Mutational analysis of a minibinder against an archaeal macro domain-containing protein

The target was a macro domain-containing protein from Archaea.

Target sequence: MGDVLVERLSPSVDVDSIIIPINSTGHILIPDFYRYLDKSIKDLLTTFIESFRGELPAGYILEIKGLKSLKARAIYYVTISKEVNPTTYNIDDLRLYYRNTIRRARGSGMHSIALAPPFTNSKSALESIIRALIKEVRPHVDFFDKVYLLYYSALVRDLIMSNLELLKPL

Starting minibinder sequence: MSQEEYEKRVERALSKMTKKEMEELLERIQDAVGVALIPPGGFPFDEAREYAYNLITLIRERGLEVAEEVENIFEEFAERVLNQ

This is the structural model for those sequences.
């Protein structure tokens, strides 16, 4: 039976994979995560994106393993926007991108995952994003031993906590 | 071998690979590096070839830690297809 936990994003999050939203050129769309990465991870991210014409289409995932600075065994970078600083997201598309990423983690034999919502300055957009992510987690709660919903601000934490009823069946 | 000579060899070898050989080569390289690019629905073949070319040549050009291993994997496949 799996647990869904709400926790602050940090290098100590102990999961098989941490799902991190990026734009098409590899900009990380949540605050402060870039500071947790060593140079080798940054070089790999850059090299692999450049190998694909320097721009990943939306929905593409870049998986990086062998992490030294994080307890997570892998990062799943999911490409969710072409913009460097997106302010809005198409919720149906966002759900599809996270759904496919969660399914990939499950199909790869992972039993624990963590995910964080992309940053936006709009509280209403952020709540729509958080609700969408919780809905995409719900079908998988019995499969994973642990699912972490990560926050990087009190606003994100509070929005996650106020929407946890979406994990209830039906 | 110079980087220019290597790039020409990579281009020739990849042009002779089947879809299955290309997919196996990419899987082997990505496993060795610990990084995988995962498109939804898979790679169109021409995109996979371009990606493989760029990845193999950039890893060597930049001297990444895994460069020798990637070169060895590529050469295993290249010898099969170039000596047919």

All structures and effects described here were computed, by modelling complexes and comparing their interfaces, and none was measured.

1. The first variant carried P39S, in the loop after the binder's strand, where the proline had rested against target Y60. Predicted affinity decreased sharply, and the starting design remained the baseline. The variant could not be placed on the target with confidence, so its contacts were unknown. A small polar side chain may have been a poor partner for the tyrosine ring.

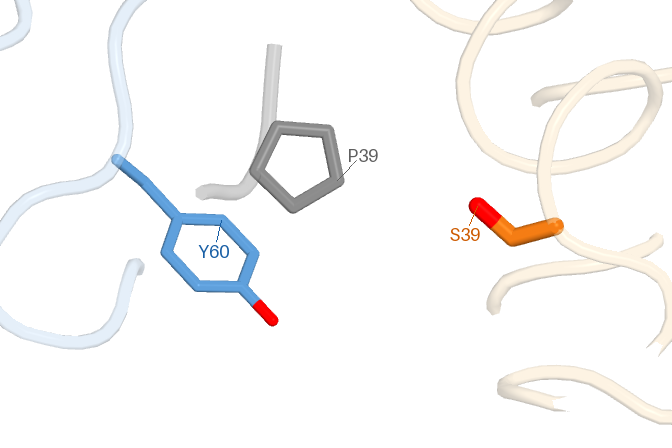
P39S beside target Y60, with the variant laid onto the earlier design's pose and, as in all close-ups, the old side chain gray, the new one orange and target residues blue. Only one of the repeated predictions is pictured each time, with dashes for its possible hydrogen bonds; some don't hold up in repeat predictions, and the text doesn't count them.

2. L58Q+L64I altered the binder's third helix and the following loop, where L58 had contacted target E50 and L64 had lain against target T47. The modelled interaction got weaker, and the pair was discarded. I64 still met T47, but Q58 only grazed target T47, E50 and S51, and binder E50 no longer packed against target R53. Looser packing along the target helix may have contributed, although the two mutations could not be judged separately.

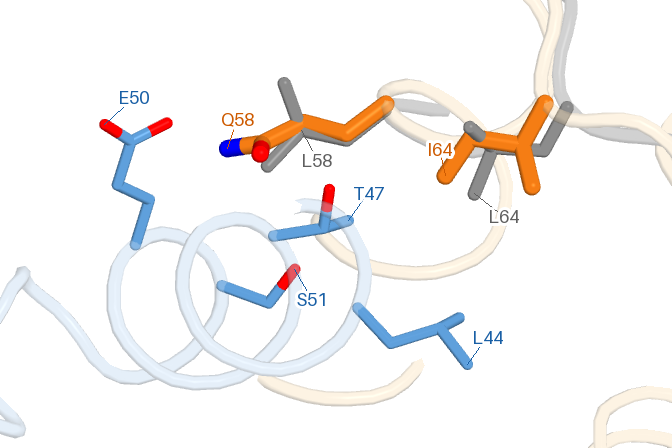
L58Q+L64I with target L44, T47, E50 and S51.

3. E27D+V33T changed the binder's second helix. E27 had made no lasting contact with the target, whereas V33 had touched target L44 and F48. Predicted affinity increased, and this variant became the baseline. D27 also stayed clear of the target, and T33 retained only F48, while binder L64 gained a contact with L44. Binder V35 lost its packing with target L62, as did binder E50 with target R53. Threonine preserves the branched shape of valine, which may explain why it fitted, but the contacts gave no clear reason for the gain.

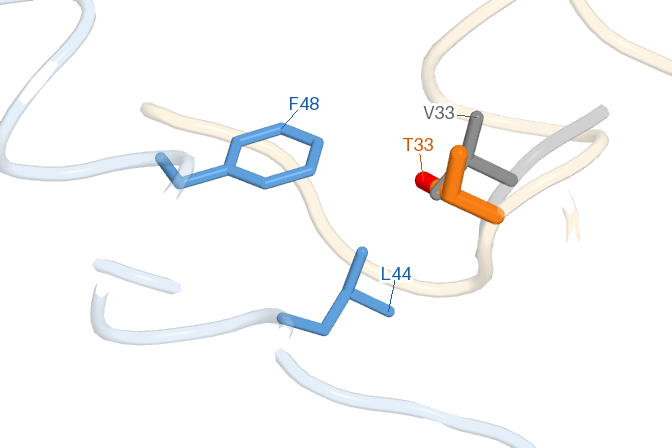
V33T with target L44 and F48.

4. P39A replaced the binder proline lying against target Y60 with alanine. The mutation was predicted to be tolerated, with no advantage, and was not kept. A39 still packed against Y60, while small contacts shifted elsewhere. The proline ring was therefore apparently dispensable, and the contrast with serine suggested that a nonpolar side chain mattered more.

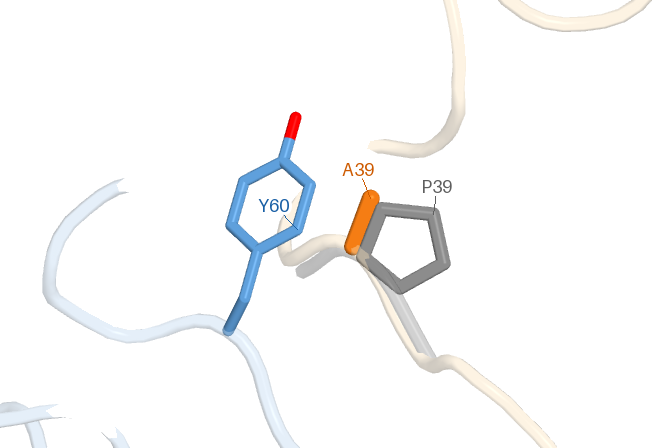
P39A with target Y60.

5. P44S affected a binder loop residue that had no persistent contact with the target. The variant scored level with the baseline and was set aside. S44 made no steady contact either, and binder E47 lost a contact with target F52 at no evident cost. The same proline-to-serine exchange that was so costly at position 39 was probably harmless here because it lay outside the interface.

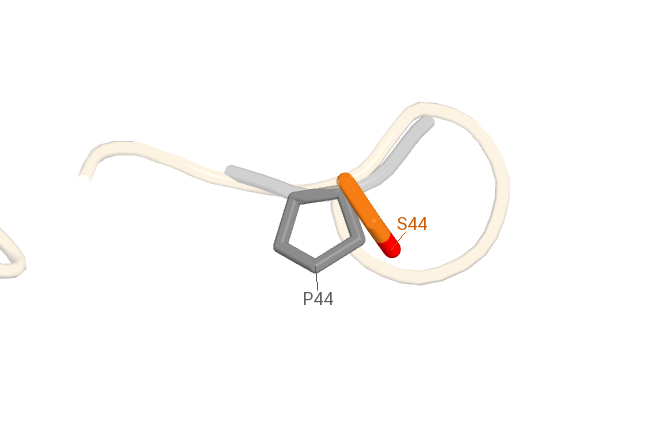
P44S, with no target residue close enough to be drawn.

6. I38M lay in the binder's strand, where isoleucine had formed a backbone hydrogen bond with target I61 and packed against target I61, E63 and R104. Predicted affinity was essentially unchanged, so isoleucine stayed. M38 preserved all these interactions and also reached target Y76, and binder V35 regained target L62. A flexible hydrophobic chain seemed able to fill the same space, but its extra reach brought no apparent benefit.

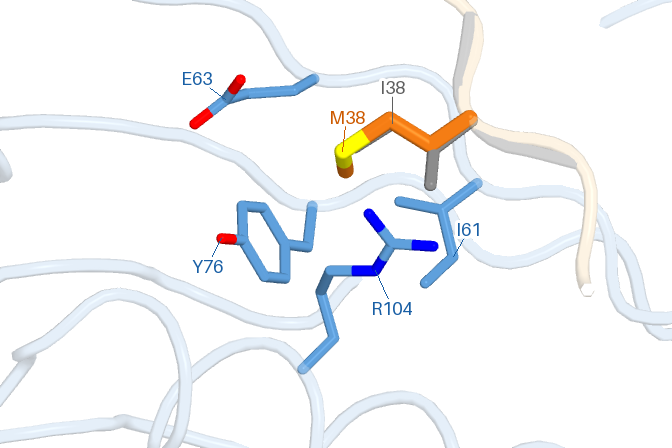
I38M with target I61, E63, Y76 and R104.

7. G34N+L58K combined a mutation just before the binder's strand with one in its third helix. G34 had been hydrogen-bonded to target K65, backbone to backbone, and L58 had touched target E50. The modelled interaction got stronger, and both mutations entered the baseline. N34 kept the hydrogen bond and added side-chain packing against K65, while K58 lay against target S51. Binder V35 exchanged a contact with target I64 for one with target L62. The added packing may have helped, as may a positive charge near the acidic target E50, although no salt bridge from K58 was seen. Neither mutation was tested alone.

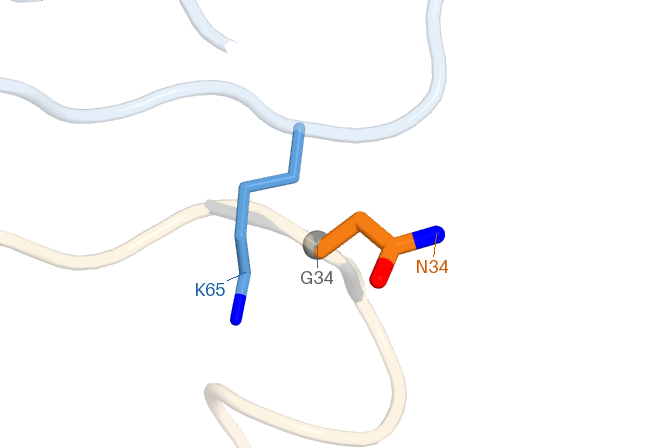
G34N with target K65.

8. In N34A+L37F, the first mutation removed the binder asparagine that contacted target K65. The second enlarged a strand leucine that had sat among target F52, L56, Y60 and L62. The combination was predicted to be severely damaging and was rejected. A34 maintained both the backbone bond and the packing with K65. F37, however, lost Y60, and binder P40 lost target G59. A rigid ring may have fitted this hydrophobic patch poorly and displaced the next loop, although a contribution from N34A could not be excluded.

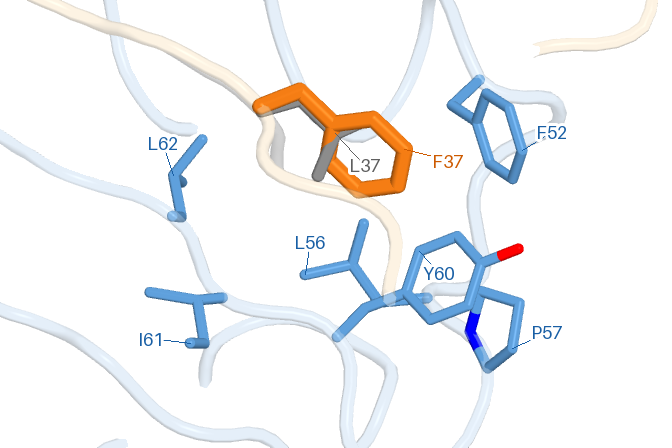
L37F with target F52, L56, P57, Y60, I61 and L62.

9. N54Q+K58E changed two binder helix residues that had both packed against target S51, with N54 also hydrogen-bonded to its backbone. This variant scored far below the baseline, which was retained. Q54 still packed against S51 and had a hydrogen bond to it, but E58 made only glancing contact with target T47 and S51, and the backbone of binder L55 lost its bond to S51. Repulsion between E58 and the nearby target E50 was a plausible cause, though the longer glutamine may also have disturbed the fit.

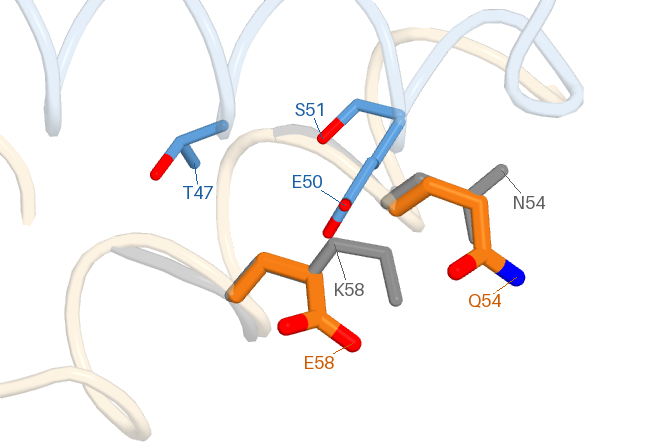
N54Q+K58E with target T47, E50 and S51.

10. D31E lengthened an acidic residue in the binder's second helix that had only brushed target K65. Predicted affinity hardly moved, and the mutation was not carried forward. E31 had no stable contact with the target, suggesting that the marginal approach to K65 had contributed little.

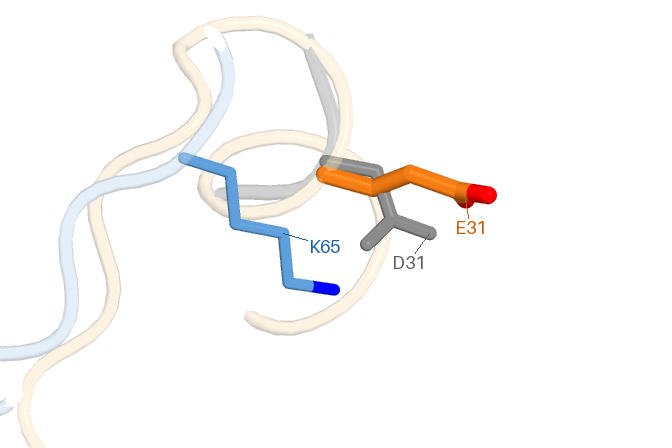
D31E with target K65.

11. I38Y introduced an aromatic residue into the binder's strand, where isoleucine had paired with the backbone of target I61 and touched target I61, E63 and R104. The modelled interaction got much weaker, and the baseline was left unchanged. No reliable bound arrangement emerged, so the new contacts could not be assessed. Since methionine had been tolerated, the site perhaps accepted a flexible aliphatic chain but not a broad, rigid ring with a polar tip.

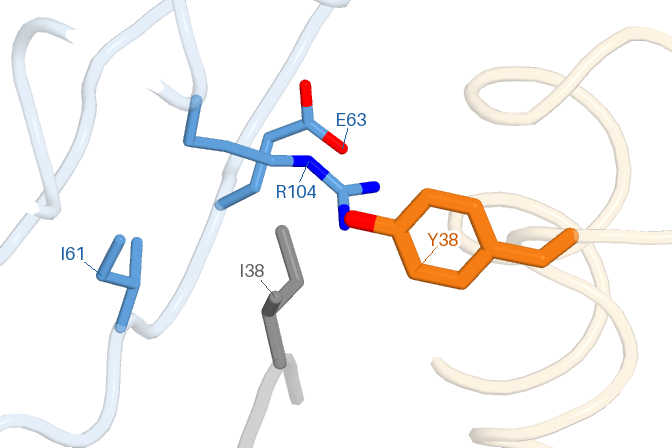
I38Y with target I61, E63 and R104, the variant laid onto the earlier design's pose.

12. P39V placed a branched side chain at the binder position where proline contacted target Y60. It was predicted to be tolerated but offered no gain, so proline was retained. V39 packed against Y60 as well, although binder V35 lost target L62. Proline, alanine and valine had thus all served here while serine had not, consistent with a preference for a compact nonpolar residue.

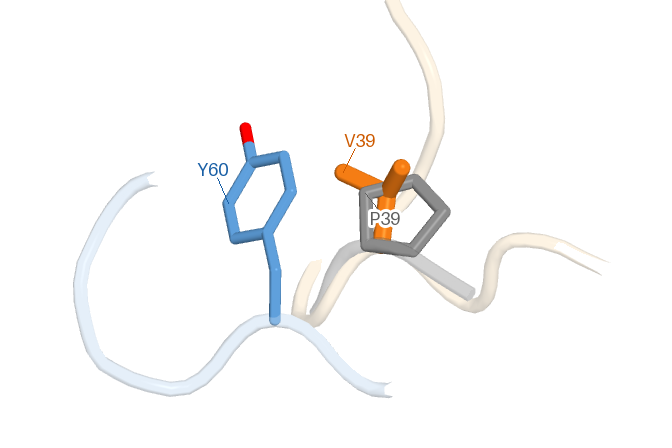
P39V with target Y60.

13. F43H+R62H introduced two histidines into the binder. F43, in a loop, had packed against target F52, and R62, in the third helix, had formed a hydrogen bond with target T47 and a salt bridge with target E50. Predicted affinity decreased steeply, and neither mutation was kept. H43 had no steady target contact, H62 merely rested against T47, and the backbone bond from binder L55 to target S51 disappeared. Histidine is more polar than phenylalanine, and shorter than arginine and usually uncharged, so it probably replaced neither well. The share due to each mutation remained unknown.

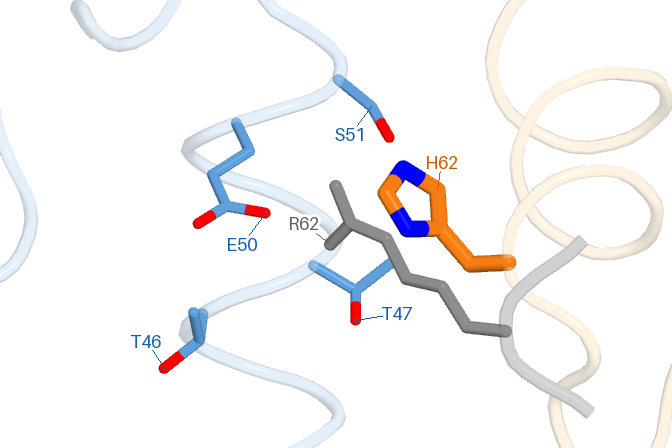
R62H with target T46, T47, E50 and S51.

14. L64K put a charge in the loop after the binder's third helix, where leucine had covered target L44 and T47. The variant scored below the baseline and was dropped. K64 formed no sustained contact with the target, even with the acidic target D43 nearby. The likely cost was the loss of hydrophobic cover over this part of the target helix.

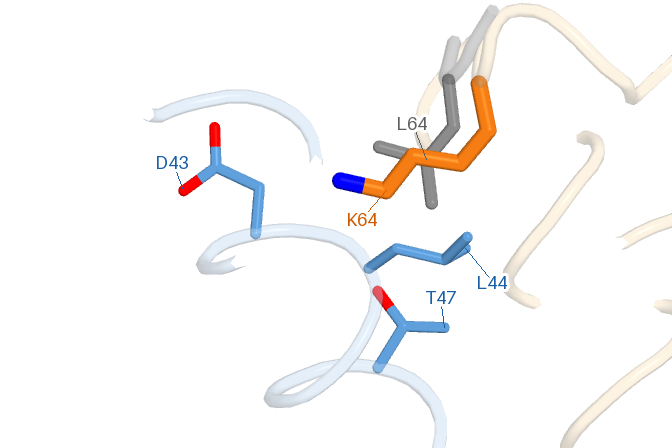
L64K with target D43, L44 and T47.

15. A36I+V66I enlarged two binder residues. A36, in the strand, had shared a backbone hydrogen bond with target E63, and V66, in the fourth helix, had scarcely reached target L44. The pair was predicted to be highly damaging and was not adopted. I36 kept the backbone bond without adding packing, and I66 made no steady target contact. Binder L37 lost target L56 and Y60, and binder V35 lost target L62, though a few contacts formed elsewhere. Added bulk may have shifted the strand on its hydrophobic patch, but either mutation could have been responsible.

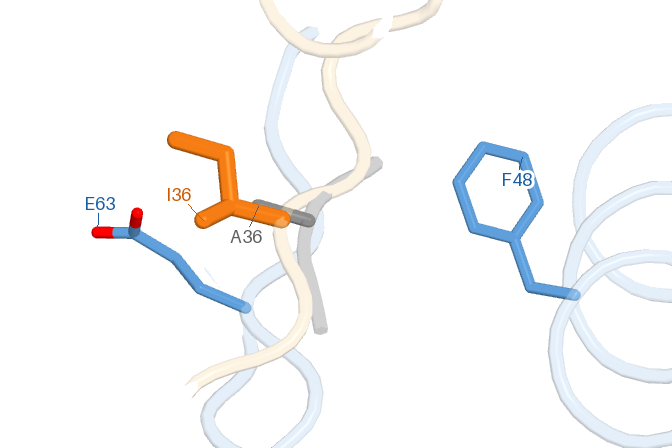
A36I with target F48 and E63.

16. Y51R replaced a tyrosine in the binder's third helix that had packed against target S51 and F52. The modelled interaction got weaker, so the baseline stood. R51 touched S51 but not F52. Despite some new packing elsewhere, binder N54 and L55 lost their hydrogen bonds to target S51, and binder L37 lost target L62. A flexible, charged side chain was probably a poor substitute for a ring beside the target phenylalanine.

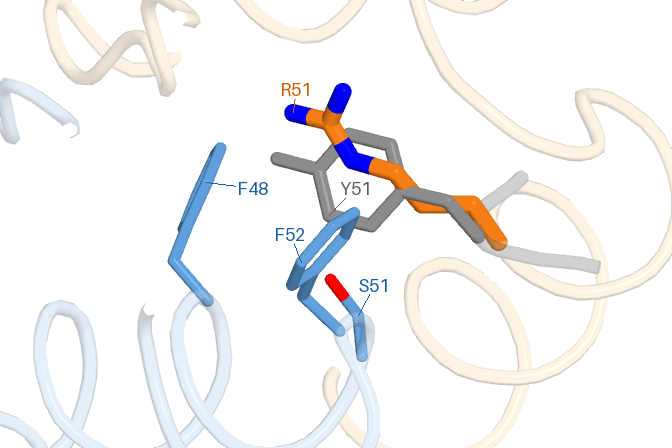
Y51R with target F48, S51 and F52.

17. Y51F removed only the hydroxyl from the same binder tyrosine, whose partners had been target S51 and F52. Predicted affinity increased, and the variant became the new baseline. F51 kept both contacts and added target F48. Binder T33 gained target L44, binder V35 traded target L62 for I64, and binder L37 lost target L56. Together with the arginine result, this suggested that the two target phenylalanines favored a wholly nonpolar ring, which could settle against them without burying a polar group.

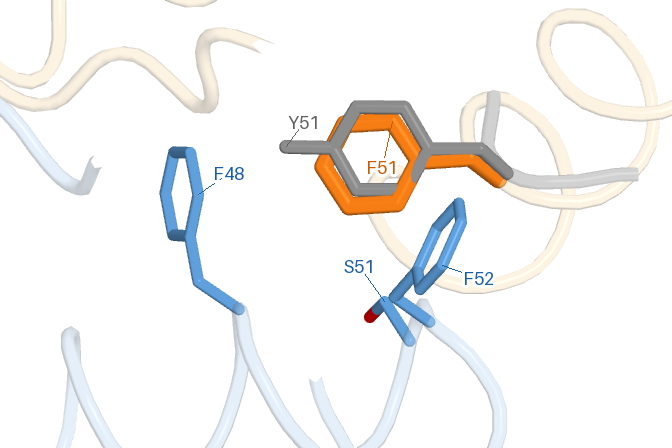
Y51F with target F48, S51 and F52.

18. A48L+E65D changed a residue in the binder's third helix that had no regular target contact and a loop residue that had just skimmed target S40. The variant scored about the same as the baseline and was not taken up. L48 remained out of steady contact, and D65 was as marginal as the glutamate had been. Contacts appeared elsewhere, including binder L37 with target L56, without evident benefit. Both mutated positions seemed peripheral to the interface.

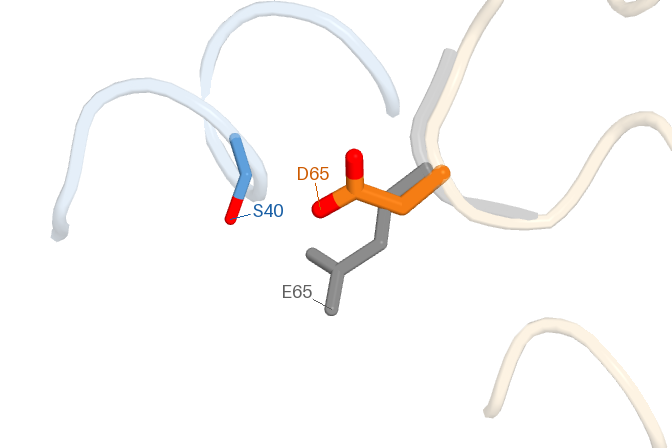
E65D with target S40.

The best design overall was variant 17, which carried E27D+V33T+G34N+Y51F+L58K. Its interface was modelled with confidence, and its predicted affinity was far above that of the starting design.

Final sequence: MSQEEYEKRVERALSKMTKKEMEELLDRIQDATNVALIPPGGFPFDEAREFAYNLITKIRERGLEVAEEVENIFEEFAERVLNQ

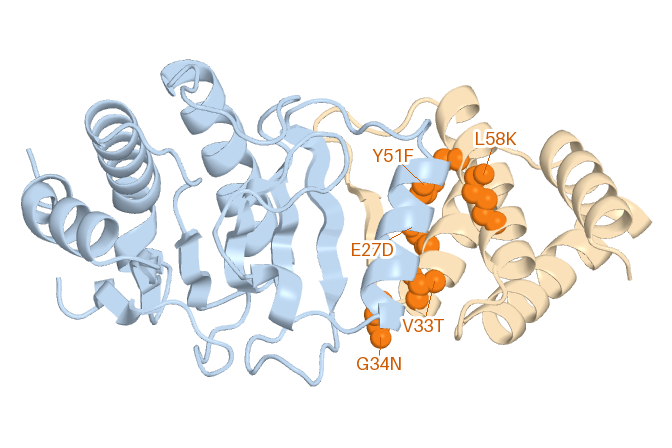
The whole final complex, with the target pale blue, the binder pale orange and the side chains that differ from the start shown as orange spheres.

Overall, the predictions favored a binder that paired its backbone at positions 34, 36 and 38 with target K65, E63 and I61, and covered the adjoining hydrophobic surface. Binder V35 and L37 supplied aliphatic packing against target L44, L45, F48, F52, Y60, L62 and I64. Position 38 suited isoleucine or methionine, and position 39 a compact nonpolar residue against target Y60. The clearest single gain came from phenylalanine at binder position 51, against target F48 and F52, while leucine was preferred at binder position 64, over target L44 and T47.

On less direct evidence from paired mutations, the predictions also favored binder F43 against target F52, N54 bonded to target S51, and R62 bridging to target E50. Binder T33, N34 and K58 belonged to advantageous pairs, but none was shown to help alone. The mutations to avoid in the binder were serine at 39, tyrosine at 38, and the positively charged R51 and K64. Extra bulk at 36 or 37, glutamine or glutamate at 58, and histidine at 43 or 62 were also suspect, although each had appeared only alongside another mutation.